A binder at this site on large ribosomal subunit protein bL21 from Psychrobacter arcticus faced a chemically mixed surface: strands and loops where glutamates lay among lysines, arginines and exposed nonpolar side chains. All structures and binding changes described here were computed, not measured.

Target sequence: MYAVIKTGGKQHRVVVNELLKVELLKAETGETIKFEDVLMIVDGETVKIGQPIVEGASVEVEVVEHGRGEKIRIVKHNRRKHYHKEQGHRQWYTLLKIKAINA

The starting antibody Fv, numbered sequentially along each chain: VH: EVQLVESGAEVKKPGSSVKVSCKASGDTFSKGTISWVRQAPGQGLEWMGGIYLKYDLANYAQKFQGRVTITADESTSTAYMELSSLRSEDTAVYYCARKSRTRSISSSRSKLKAVWGQGTTVTVSS VL: QSALTQPASVSGSLGQSVTISCTGSSSNGFEIILVSWYQQHPGKAPNLMIYDEDRPSGVSNRFSGSKSGNTASLTISGLQAEDEADYYCSSLGEHDYKVFGGGTKLTVL

In silico complex, binder last:
């Protein structure tokens, strides 16, 4: 069984016990979060497709950790010369463990 | 109702160790994190570390790395903090704390509970 | 020096509002990401007042939290005598470390 959820402006296909990185969520390690923006649930032969969300469906997750990703490079070009300047910037993420998919 | 009950006050000599217990009651111990926070007389709160109960995974503040060990026993619903090589500066009240939040993202519905132990006074003196 | 800076003291009159600030150190690169506020009366354990945008059960709606940039704020409206206490902010850091601010003494006039 899997579900498709929307969080942080992105869609994620999830299964129970999977680890998932998402955009920063304001929750500490060990907290439980319920996502109700469920776009689809597939359970064997049963398929529920949202219009746009599957009403009454949810995905429960547990917060595992927070971290910052690898540095992203912000490139600036000076048009007078081929001046190249890089700036490091790290995006926050939250690591989740999928605990339950509720139809 | 969730409660955290800490072990009793202790008087220790420099160079020894102390182990403070924090027993949870009225709730499921297997979820969440227990934090340990201390407060020296007349001073502010200082985070020492915490333990992610499900995976028995502890994190420590850099200041205490190497002197503090945080453990948990799920079968007795008890967390422990052990501080070694005690100095007079370690005289403080030691608190355990737990937060629990169940949050529904779409409906903005939230259920937030927080509990602190009563504090354990540890006095380090000759 | 703490990675979180709070004023040492603030004061307000009964019935008025007061705001307590908590700022992450930009020189140490500390970005606040999840701020909690605690109230502590003398001789007692701290009490959680605000966790991000949420209030625990039993905490008055006179307490509210907000964040702008790298500064979080606790606002207490309709000040009452029992609000006189020490107030601490904390924030989550990388790898789930926590940091406390130095605390703010609130005096109700």
């Amino acid at each position: 069984m899997y579900a498709v959820i929307k969080t942080g402006g992105k869609q994620h296909r999830v299964v129970v016990n999977e680890l998932l990185k998402v955009e920063l969520l304001k929750a500490e390690t060990g907290e439980t979060i319920k996502f109700e923006d469920v776009l689809m649930i597939v359970d064997g032969e049963t398929v529920k497709i949202g219009q746009p969300i599957v009403e009454g469906a949810s995905v429960e997750v547990e917060v595992v950790e927070h971290g910052r990703g690898e540095k992203i490079r912000i490139v600036k070009h000076n048009r007078r010369k081929h001046y190249h300047k890089e700036q490091g910037h790290r995006q926050w993420y939250t690591l989740l463990k999928i605990k339950a998919i509720n139809a | 109702e969730v409660q955290l009950v800490e072990s009793g006050a202790e008087v220790k000599k420099p160079g020894s160790s102390v182990k403070v217990s924090c027993k949870a009651s009225g709730d499921t111990f297997s979820k969440g994190t227990i934090s340990w926070v201390r407060q020296a007389p007349g001073q502010g709160l200082e985070w020492m570390g915490g333990i992610y109960l499900k995976y028995d995974l502890a994190n420590y503040a850099q200041k205490f790395q190497g002197r503090v060990t945080i453990t948990a026993d799920e079968s007795t619903s008890t967390a422990y903090m052990e501080l070694s090589s005690l100095r007079s500066e370690d005289t403080a009240v030691y608190y355990c704390a737990r937060k629990s939040r169940t949050r529904s993202i779409s409906s903005s519905r939230s259920k937030l509970k927080a509990v602190w132990g009563q504090g354990t006074t540890v006095t380090v003196s000759s | 020096q703490s990675a979180l800076t709070q004023p040492a003291s603030v004061s307000g009159s009964l019935g008025q509002s007061v705001t307590i600030s908590c700022t992450g150190s930009s020189s140490n690169g500390f970005e606040i990401i999840l701020v909690s506020w605690y109230q502590q009366h003398p001789g007692k354990a701290p009490n959680l007042m605000i966790y991000d945008e949420d209030r625990p059960s039993g905490v008055s709606n006179r307490f509210s939290g907000s964040k702008s940039g790298n500064t979080a704020s606790l606002t207490i409206s309709g000040l009452q005598a029992e609000d006189e206490a020490d107030y601490y902010c904390s924030s989550l850091g990388e790898h789930d470390y926590k940091v406390f601010g130095g605390g703010t003494k609130l005096t109700v006039l």

Each trial was compared with the parent, meaning the best design up to that point.

In trial 1, with light E94→F applied, predicted binding was maintained. The CDR-L3 glutamate had formed a salt bridge with target R90 and leaned on R68, whereas phenylalanine lay against target G67, R68 and W92. Light E31 meanwhile lost its hold on target W92, so gains and losses may have cancelled. The parent was kept.

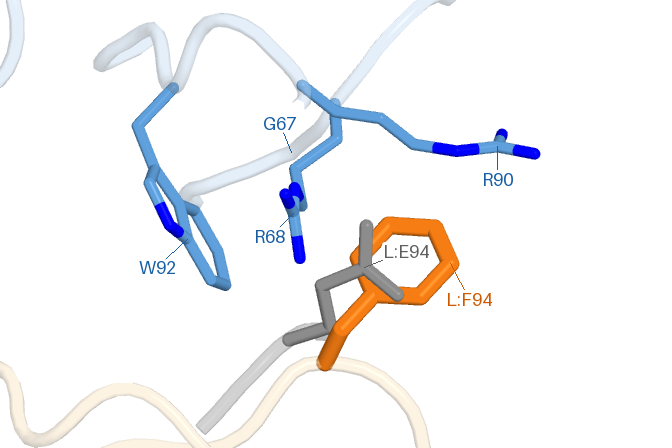
Light E94→F beside target G67, R68, R90 and W92, with the old side chain gray, the new one orange and target residues blue. In every panel, a dashed line is a polar contact in that particular model; the text goes by what most predictions agree on, which may be fewer bonds.

In trial 2, heavy S104→T left the design on par with the parent in modelled binding. This CDR-H3 position exchanged a hydrogen bond to target E36 for packing against it, and heavy R109 gained a salt bridge to the same glutamate. The exchange was apparently even and was not carried forward.

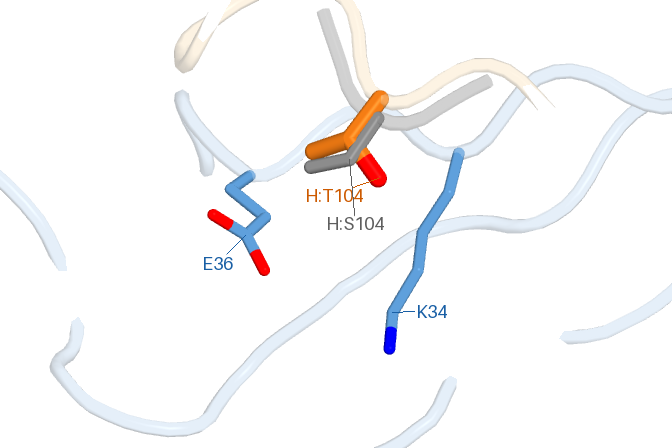
Heavy S104→T with target K34 and E36.

Once light E31→V was introduced in trial 3, the computed interaction weakened. In CDR-L1, valine still touched target W92 but could not accept the hydrogen bond that glutamate had. Light Y51 also lost contacts with target E28 and E31, so the cost could not be pinned on that one bond. The mutation was dropped.

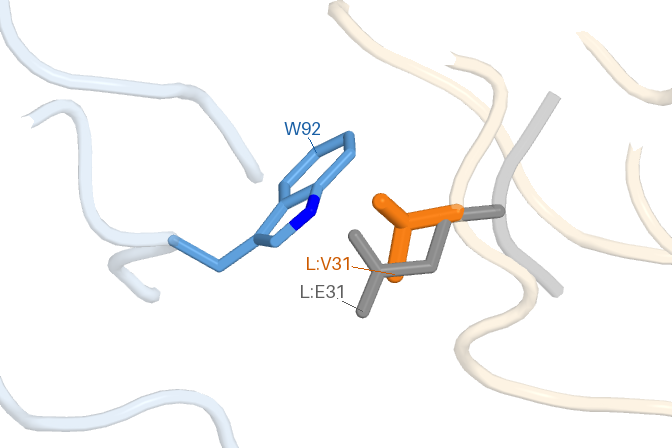
Light E31→V with target W92.

Under heavy R101→Y, in trial 4, interaction with the target was predicted to be disfavoured. The CDR-H3 arginine had rested on target E31, paired with its charge and hydrogen-bonded to the backbone of target K26. The variant gave no reliable pose, so the loss of those contacts was only a plausible explanation. The parent stayed.

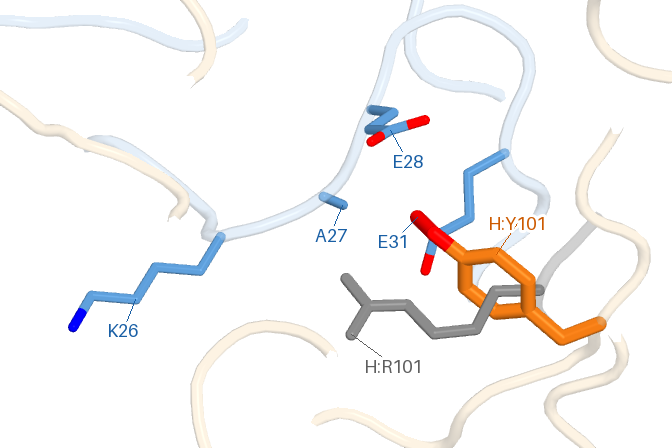
Heavy R101→Y with target K26, A27, E28 and E31.

After light E31→Y, in trial 5, the design was expected to bind as before. Tyrosine kept the packing on target W92 without the hydrogen bond, which suggested that the bond was dispensable. Glutamate and tyrosine are both longer and more polar than valine, and either property may have mattered. Glutamate was retained.

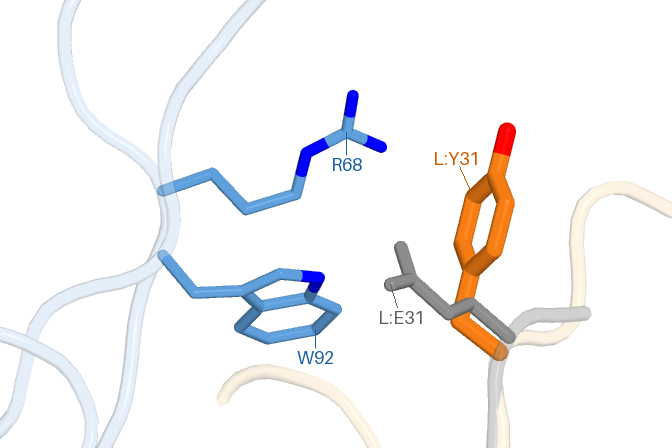
Light E31→Y with target R68 and W92.

With light D96→R applied in trial 6, predicted binding was enhanced. The CDR-L3 aspartate had hydrogen-bonded to target T29 and H66, but it sat against another acid, target E65. Arginine gave up those bonds, lay along target T29 and E65, and formed a salt bridge with the latter. Turning repulsion into attraction probably outweighed the lost bonds, and this variant became the parent.

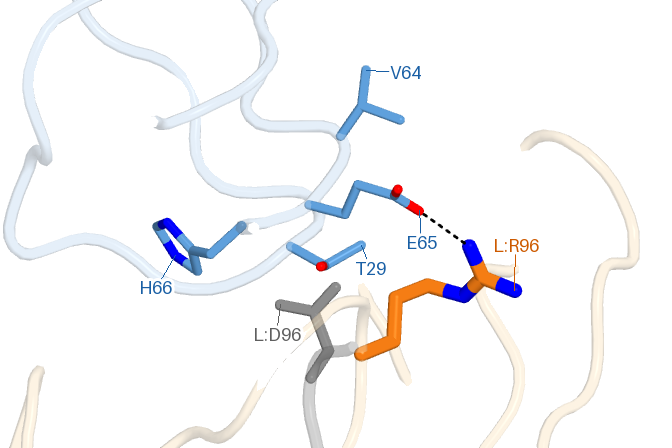
Light D96→R with target T29, V64, E65 and H66.

In trial 7, heavy K54→S made the design superior to the parent in modelled binding. The CDR-H2 lysine had held its positive charge near target K99, while the small, neutral serine hydrogen-bonded to target E62. Heavy Y52 also regained a bond to the backbone of target V63. Relief of repulsion and the added bonds could each have helped, and the mutation was carried forward.

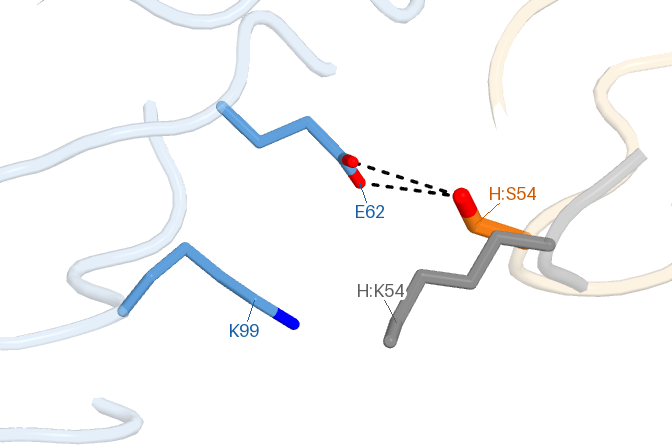
Heavy K54→S with target E62 and K99.

Once heavy Y52→I + heavy Y55→L + heavy R101→H were introduced in trial 8, the computed interaction strengthened. In CDR-H2, isoleucine kept the tyrosine's packing on target T29, G30 and V64, but relinquished target E62 and the bond to the V63 backbone. Heavy Y55 had only grazed the target in the parent, whereas leucine settled against target V64 and K97.

In CDR-H3, histidine stayed against target E31 with a hydrogen bond in place of the salt bridge, lost the bond to target K26, and paired its backbone with target T32. Heavy R103 took up a salt bridge to target E31, and heavy K31 formed one with target E60. Aliphatic side chains may have fitted better around target V64, but no single mutation could be credited. All three entered the parent.

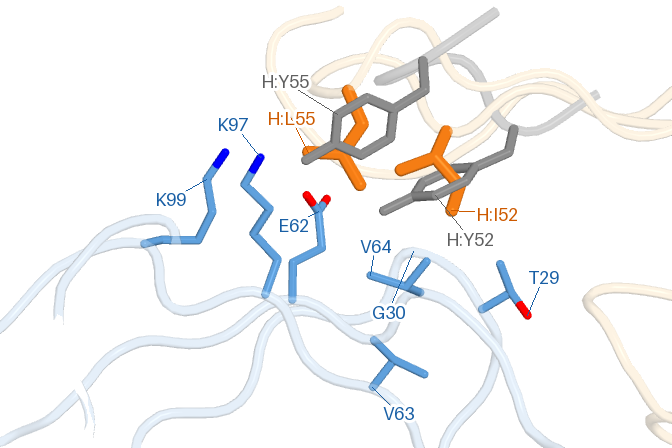
Heavy Y52→I + heavy Y55→L with target T29, G30, E62, V64 and K97.

Under heavy H101→R + light I33→E + light H95→W, in trial 9, predicted binding was essentially unaffected. Arginine recovered its salt bridge to target E31. Light I33 had rested on target L24 and W92, but glutamate found no stable partner there. Tryptophan covered those two residues along with target K26 and H66, though it lacked the histidine's backbone bond to H66. Opposing effects may have been hidden in the combination, and none of it was kept.

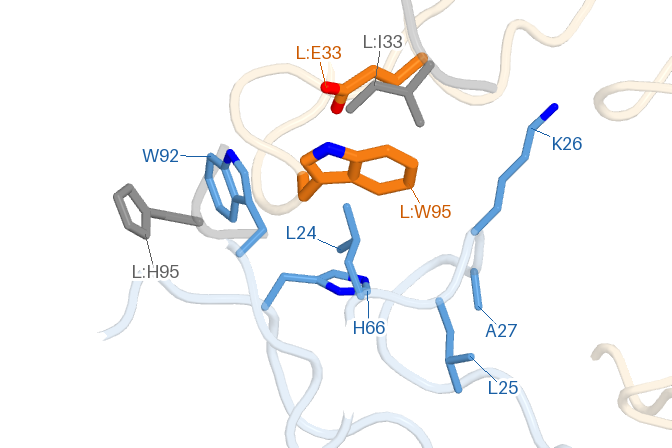
Light H95→W + light I33→E with target L24, K26, H66 and W92, the old binder laid onto the new pose.

After heavy I105→Y, in trial 10, the design was expected to bind much like the parent. Both residues packed against target I33 and F35 and paired backbones with target K34, and tyrosine also reached target T7 with a hydrogen bond. This CDR-H3 position seemed to have room for a ring, but contacts elsewhere were both gained and lost, and isoleucine stayed.

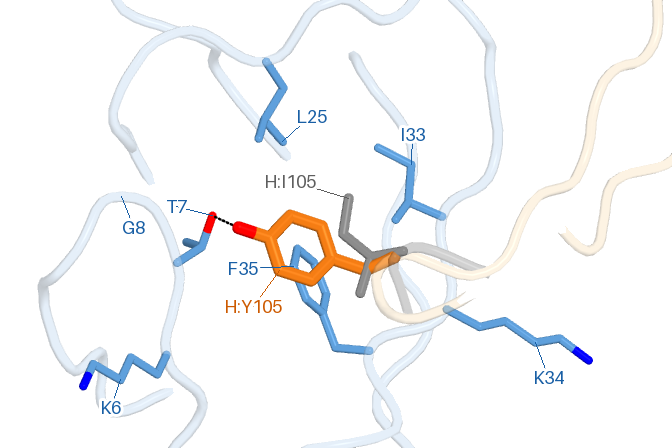
Heavy I105→Y with target T7, I33, K34 and F35.

With heavy H101→T applied in trial 11, modelled binding was reduced. Threonine preserved the backbone pairing with target T32 but lost the histidine's packing and hydrogen bond to target E31. Arginine and histidine had both engaged that glutamate, so threonine was probably too short, although the earlier tyrosine result suggested that length alone was not enough. Histidine was retained.

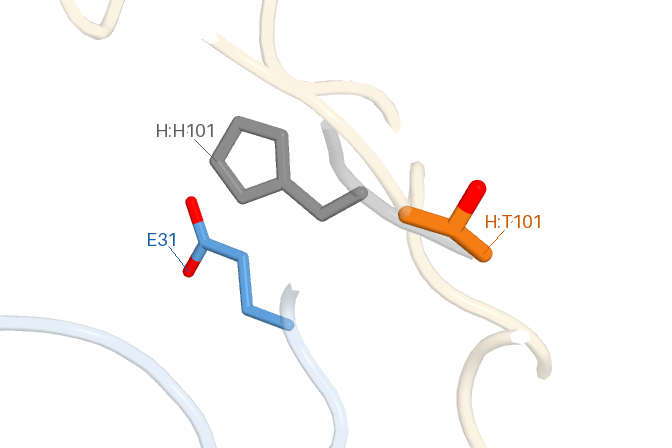
Heavy H101→T with target E31.

In trial 12, heavy T33→S made the design inferior to the parent in predicted binding. The CDR-H1 threonine had only brushed target T29 and G30, and serine added a hydrogen bond to the T29 backbone, so local contacts did not explain the result. The cost may have been indirect: heavy K31 lost its salt bridge to target E60, heavy L55 its packing on target K97, and heavy H101 its bond to target E31. The mutation was discarded.

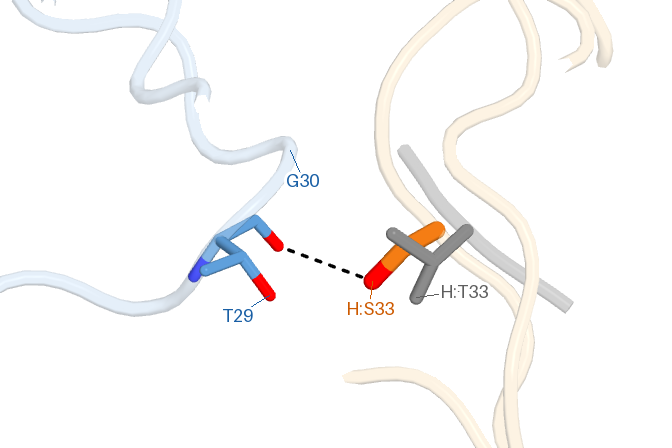
Heavy T33→S with target T29 and G30.

Once light Y51→N was introduced in trial 13, the computed interaction persisted at about the same strength. This framework tyrosine had lain against target E28 and hydrogen-bonded to its backbone and to target E31, while asparagine scarcely reached E28. The contacts did not explain why so little changed, though other binder residues also served both glutamates. The parent was kept.

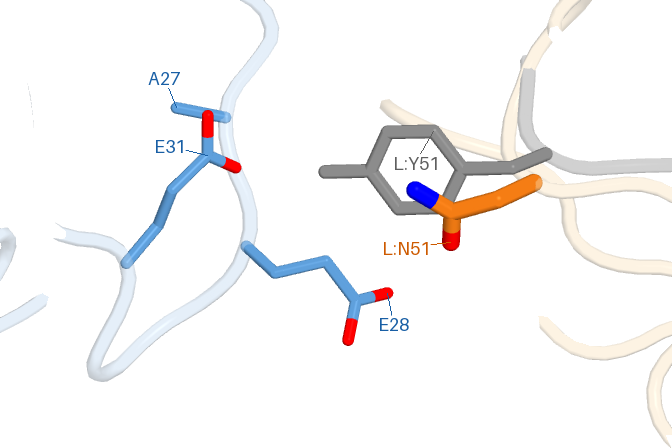
Light Y51→N with target A27, E28 and E31.

Under heavy R103→Y, in trial 14, interaction with the target was predicted to be disfavoured. Tyrosine preserved this CDR-H3 residue's bonds to the backbone of target K26, T32 and K34 and added packing on target I33. However, it offered target E31 only a hydrogen bond in place of a salt bridge and packing, and heavy H101 lost its contacts with target E31 and T32. The missing charge and the disturbed neighbour may both have contributed. Arginine stayed.

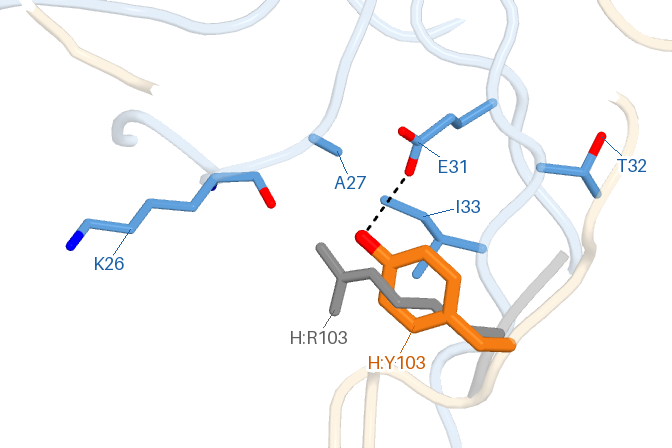
Heavy R103→Y with target K26, A27, E31, T32 and I33.

The best design overall came from trial 8 and carried light D96→R + heavy K54→S + heavy Y52→I + heavy Y55→L + heavy R101→H. It was predicted to bind far better than the start, and its interface was modelled with confidence.

Final sequence: VH: EVQLVESGAEVKKPGSSVKVSCKASGDTFSKGTISWVRQAPGQGLEWMGGIILSLDLANYAQKFQGRVTITADESTSTAYMELSSLRSEDTAVYYCARKSHTRSISSSRSKLKAVWGQGTTVTVSS VL: QSALTQPASVSGSLGQSVTISCTGSSSNGFEIILVSWYQQHPGKAPNLMIYDEDRPSGVSNRFSGSKSGNTASLTISGLQAEDEADYYCSSLGEHRYKVFGGGTKLTVL

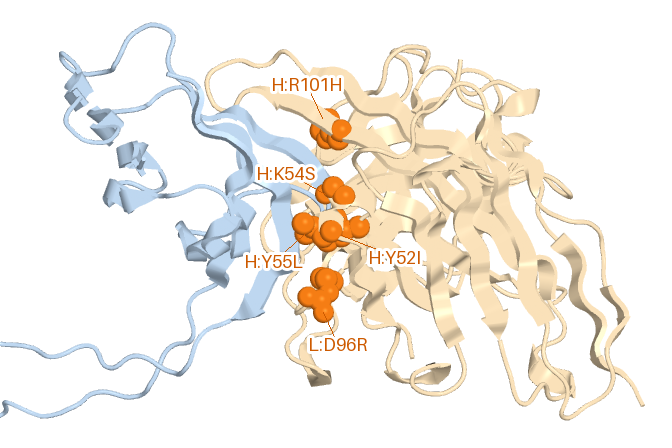
The whole final complex, with the target pale blue, the binder pale orange and side chains that differ from the start as orange spheres.

Taken together, the predictions favoured charges matched to their immediate neighbours: arginine at light 96 facing target E65, arginine at heavy 103 facing target E31, and a small, neutral hydrogen-bonding residue at heavy 54 near target E62 and K99. They favoured a CDR-H3 backbone paired with target T32 and K34, with histidine or arginine at heavy 101 engaging target E31 and a bulky residue, isoleucine or tyrosine, at heavy 105 over target I33 and F35. Aliphatic residues at heavy 52 and 55 were supported only as part of a combination. Salt bridges from heavy K99 and light K98 to target E28 were present in both the starting and final designs but went untested.

Extra aromatic bulk at light 94 or heavy 105 brought no predicted gain. The predictions argued against like charges across from target E65 and K99, tyrosine at heavy 101 or 103, and shortening heavy 101 to threonine, heavy 33 to serine or light 31 to valine.